User: What is the target?

Advisor: It is an Asp23/Gls24 family envelope stress response protein from Acetobacterium, possibly just one domain of it.

User: Here are the sequences. Where does the binder sit?
Target: MKTEMKNNQSPDINDEMIASIVSLAATGVNGVERISLRITDEIMDKLLLASSIKGVKIVRNPEGLIIWVYIITEPGVDIIKVSEAVQKKVKVAVESMTGFQVSMVNVRIEGSGI
Starting 78-residue minibinder: SSLAAAKAFREGQLAQQAIIGKFFDKMGEKANKGKSTPEERKKLLKIFLEYKKLKDENIDDPAKAAKLGEALYDKYFN

Advisor: It covers a largely hydrophobic helical surface formed by the target's Met17, Ile21, Leu24, Ala25, Ala93 and Met97, bordered by loops and Lys89. The binder's first helix supplies Gln17 and Phe24, and its second Arg41 and Phe48. All structures and binding effects here are computed by a model, not measured.

User: Each mutant builds on the running best, initially this design. What do F24N, N32D and R41Y do?

Advisor: They give a large predicted loss, with no reliable binding pose. The binder's Phe24 lies against the target's Leu24, Ala25, Ala93 and Met97, a patch that probably suits polar asparagine poorly. Arg41's contacts are also at stake, so the blame is unclear.

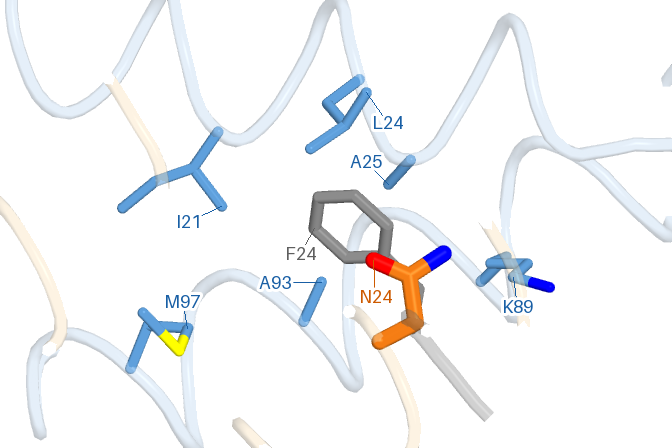
F24N near the target's Leu24, Ala25, Ala93 and Met97, with the old side chain gray, the new orange and target residues blue. The close-ups each come from a single predicted structure, whose polar contacts are dashed; the discussion ignores those that don't recur across predictions.

User: And R10D, F24L and N32Y?

Advisor: The predicted loss is large, and no pose is convincing. Leucine is hydrophobic but smaller than phenylalanine, while aspartate would put a like charge where the binder's Arg10 pairs with the target's Glu74. Either could matter.

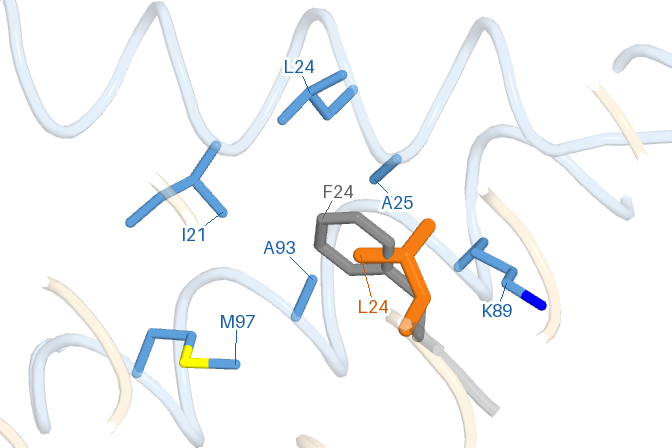
F24L beside the target's Leu24, Ala25, Ala93 and Met97.

User: What about R41Y with L44E?

Advisor: Expect a large loss, with the binder's placement uncertain. Its Arg41 runs along the target's Ser96 through Gly99, and its Leu44 meets Ser96. A rigid ring may fit there badly, or glutamate may be costly to bury.

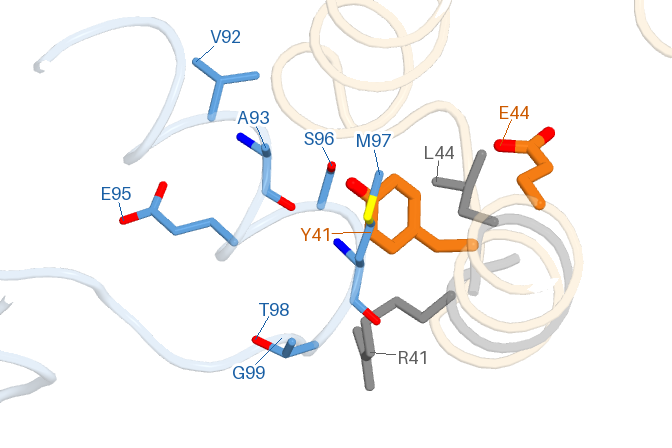
R41Y and L44E overlaid on the earlier pose, near the target's Ser96 through Gly99.

User: How do F48Y and L49R fare?

Advisor: Predicted binding is essentially unchanged, so neither is kept. The binder's Tyr48 retains phenylalanine's contacts with the target's Ile21, Leu24 and Met97, reaches Met17, and hydrogen bonds to Ser20 and the Ile21 backbone. Those bonds may merely repay the cost of taking a hydroxyl out of water. Arg49 touches the target's Met17, as leucine does.

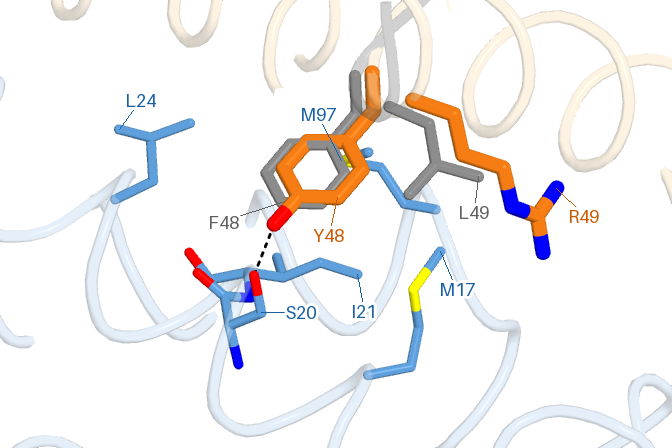
F48Y and L49R with the target's Met17, Ser20, Ile21, Leu24 and Met97.

User: What happens with F24V, G28L and L49M?

Advisor: The result is a predicted loss. The binder's Val24 still meets the target's Leu24 and Ala25 but falls short of Ala93 and Met97. Its Leu28 adds contact with the target's Val92 and Ala93, and Met49 stays against Met17. The added contacts apparently cannot replace the ring, though the binder's Arg41 also loses part of its footing.

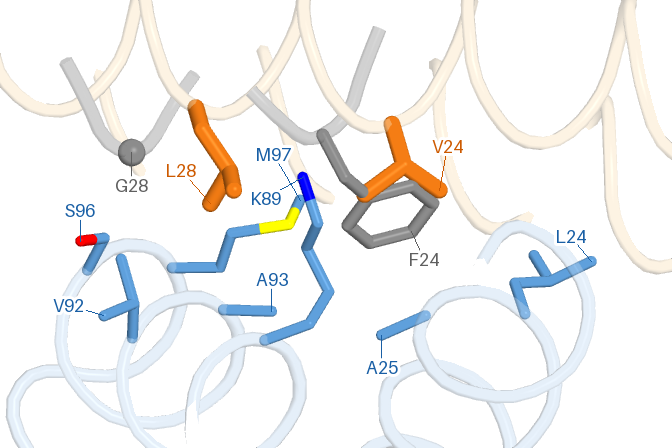
F24V and G28L near the target's Leu24, Val92, Ala93 and Met97.

User: And F24K, A31L and L45M?

Advisor: A large loss is predicted, without a trustworthy pose. Lysine would bring charge into the hydrophobic patch that the binder's Phe24 fills. The other substitutions alter side chains facing the target's Ser96, Ile13 and Met97, and could contribute.

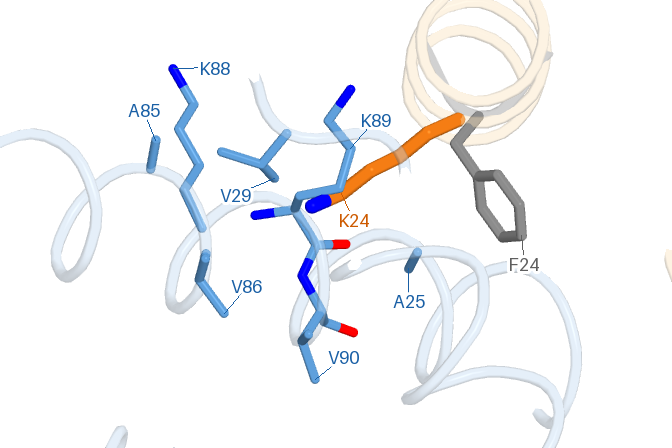
F24K overlaid on the earlier pose, near the target's Ala25, Val29 and Lys89.

User: What do G21S and K33N do?

Advisor: They bring a predicted gain, and this mutant becomes the running best. The binder's Gly21 only grazes the target's Gly28 and Lys89, whereas serine hydrogen bonds to Lys89. Binder position 33 makes no lasting contact before or after. Serine is the more visible explanation, but its effect is not isolated.

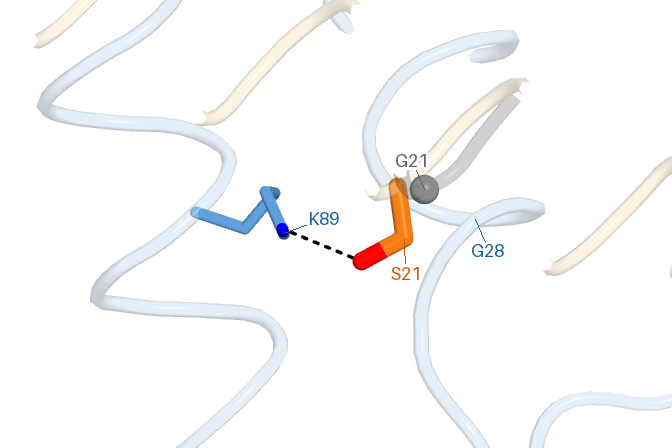
G21S beside the target's Gly28 and Lys89.

User: How about L44E with K52R?

Advisor: That pair shows a large predicted loss and no dependable pose. K52R preserves the charge beside the target's Ser20. The binder's Leu44 now only brushes the target's Ser96 and Met97, but L44E recurs from an earlier loss, hinting that acid is unwelcome there.

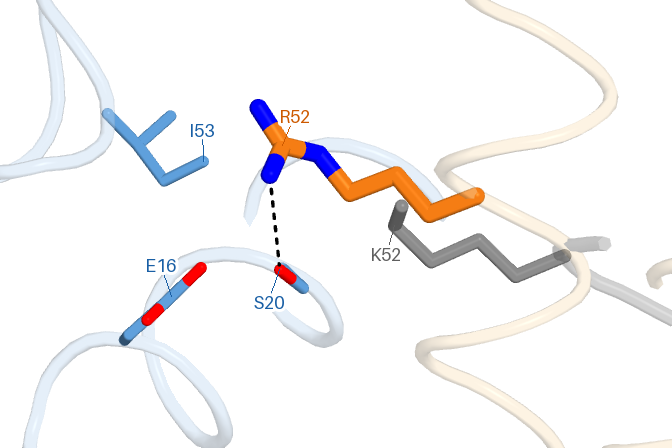
K52R near the target's Glu16, Ser20 and Ile53.

User: And N32H with P38L?

Advisor: The model predicts a large loss and cannot place the binder reliably. Neither original residue holds a steady contact with the target, so the contacts do not explain this.

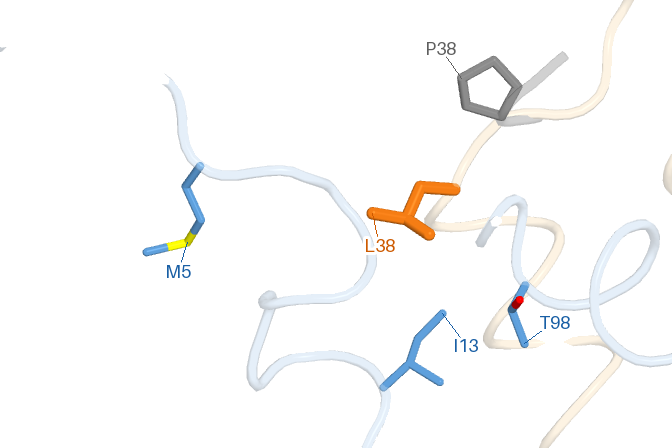
P38L with the target's Met5, Ile13 and Thr98.

User: What about K42R, F48D and K52N?

Advisor: A large predicted loss follows, leaving the pose uncertain. The binder's Phe48 nestles among the target's Ser20, Ile21, Leu24 and Met97. Replacing that ring with a short, charged side chain is the likeliest cause, although the binder's Lys52 also contacts Ser20.

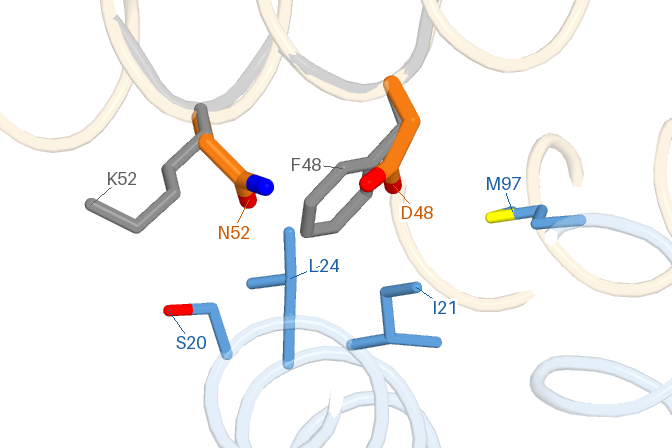
F48D and K52N overlaid on the earlier pose, by the target's Ser20, Ile21, Leu24 and Met97.

User: How do R41W and L44M compare?

Advisor: They amount to a large predicted loss, with no credible pose. Methionine is a mild substitution for leucine, so suspicion falls on binder position 41. Bulky tryptophan may be unable to follow the target's Ser96 through Gly99 as flexible arginine does.

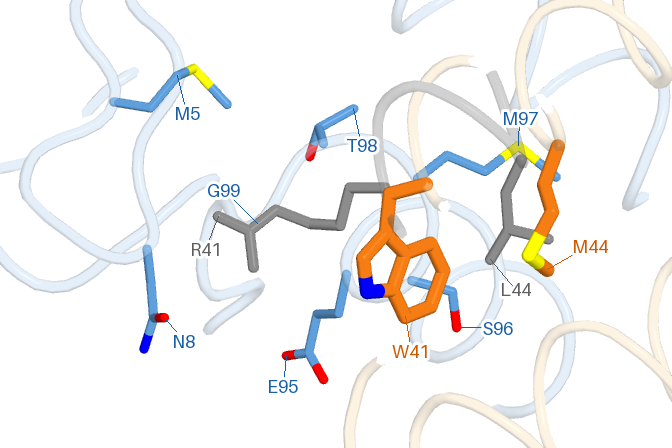
R41W and L44M overlaid on the earlier pose, near the target's Ser96 through Gly99.

User: And R10H with Y51K?

Advisor: Here the expected loss is large, and the pose is unresolved. Histidine, shorter and mostly neutral, is a poor substitute in the binder's Arg10 salt bridge to the target's Glu74. Lysine also removes the binder's Tyr51 ring from the target's Leu24.

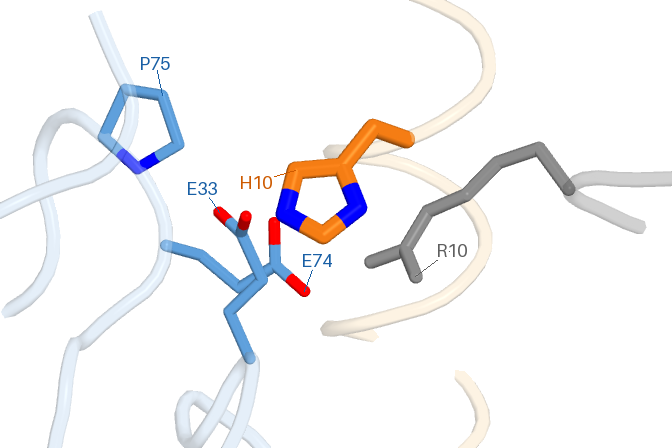
R10H overlaid on the earlier pose, near the target's Glu33, Glu74 and Pro75.

User: What comes of F24W, P38V and R41H?

Advisor: The prediction is a large loss, with no well-supported pose. Tryptophan might crowd the patch around the target's Ala25 and Ala93, and histidine lacks arginine's reach toward the target's Gly99.

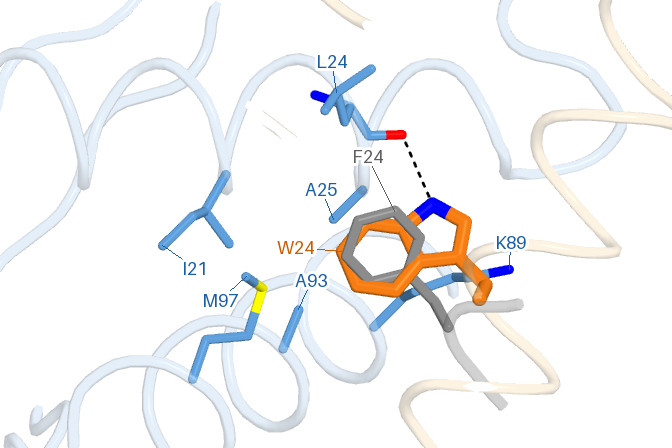
F24W among the target's Ile21, Leu24, Ala25, Ala93 and Met97.

User: And F24W paired with L45M?

Advisor: This mutant is a predicted loss. The binder's Trp24 keeps phenylalanine's contacts and adds the target's Ile21, while Met45 trades the target's Ile13 for Met97. The binder's Ser21 loses its bond to Lys89. More contact need not mean a better fit, and the milder loss suggests tryptophan alone does not explain the previous result.

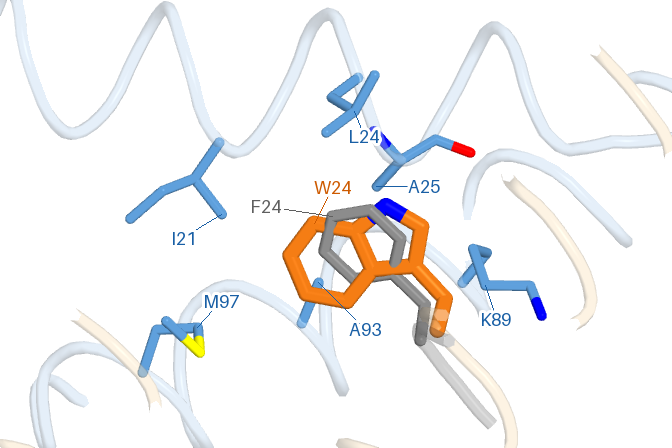
F24W with the target's Ile21, Leu24, Lys89 and Met97.

User: What about R10N, Q17S and L44I?

Advisor: Together they produce a large predicted loss and an unreliable pose. The binder's Gln17 hydrogen bonds to the backbone of the target's Thr27, Val29 and Val32, and serine is probably too short to do likewise. R10N also removes the charge facing the target's Glu74.

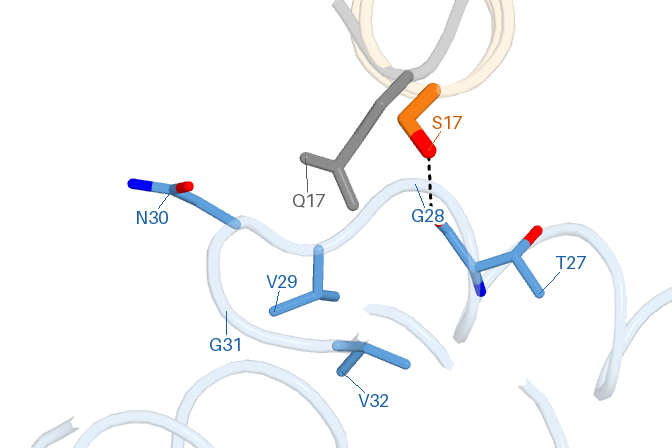
Q17S beside the target's Thr27 through Val32.

User: How do M27F, A31G and L49K fare?

Advisor: They yield a predicted gain, and all join the running best. The binder's Phe27 takes over methionine's contact with the target's Met97, plausibly offering a broader, firmer surface. Gly31 largely withdraws from the target's Ser96, and Lys49 keeps touching Met17. The binder's Arg41 gains a hydrogen bond to the target's Thr98 backbone, while its Leu45 reaches Met97 and its Phe48 reaches Met17. No single substitution can take the credit.

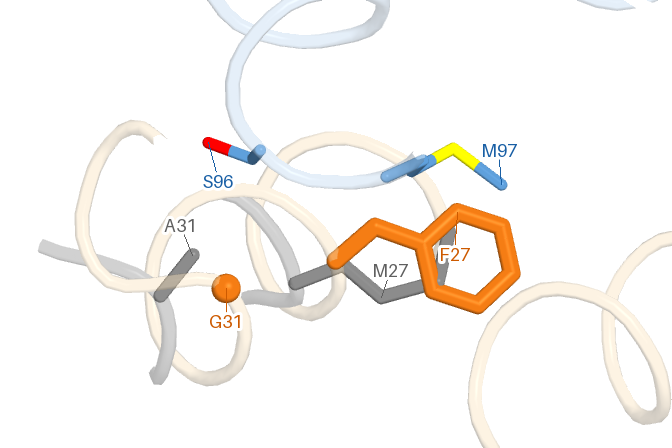
M27F and A31G near the target's Ser96 and Met97.

User: And S21A with D25K?

Advisor: Predicted binding stays about level, so neither is kept. The binder's Asp25 salt bridge to the target's Lys89 disappears, and its Ser21 is by now only skimming that lysine. These exposed contacts therefore seem dispensable in this background.

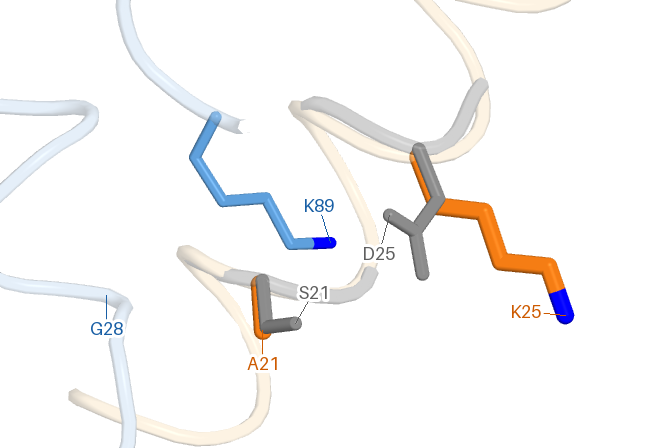
S21A and D25K by the target's Gly28 and Lys89.

User: Which design is best overall?

Advisor: The one carrying G21S, M27F, A31G, K33N and L49K, a large predicted gain over the start with a confidently modelled interface.
Final sequence: SSLAAAKAFREGQLAQQAIISKFFDKFGEKGNNGKSTPEERKKLLKIFKEYKKLKDENIDDPAKAAKLGEALYDKYFN

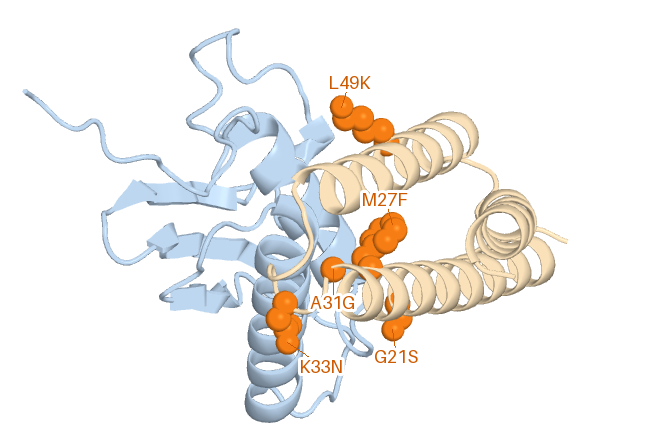
The final complex, target pale blue and binder pale orange, with side chains that differ from the start as orange spheres.

User: What does this target want from a binder?

Advisor: The predictions favor aromatic rings on the hydrophobic surface around the target's Leu24 and Met97: phenylalanine at binder position 24, phenylalanine or tyrosine at 48, and plausibly phenylalanine at 27. The binder's Ile20, Leu45 and Tyr51 extend that cover. At the edges, they favor the binder's Gln17 and Arg41, long polar side chains that reach the target's backbone. Binder position 49 accepts long, positively charged side chains, and pairing with the target's Lys89 looks optional.

They argue against replacing the binder's Phe24 with anything tried here, acids at 44 or 48, rings at 41, and shortening Gln17. Substitutions at binder positions 10, 32 and 38 also appear only in predicted losses. Because every mutant combines substitutions, each preference remains an inference.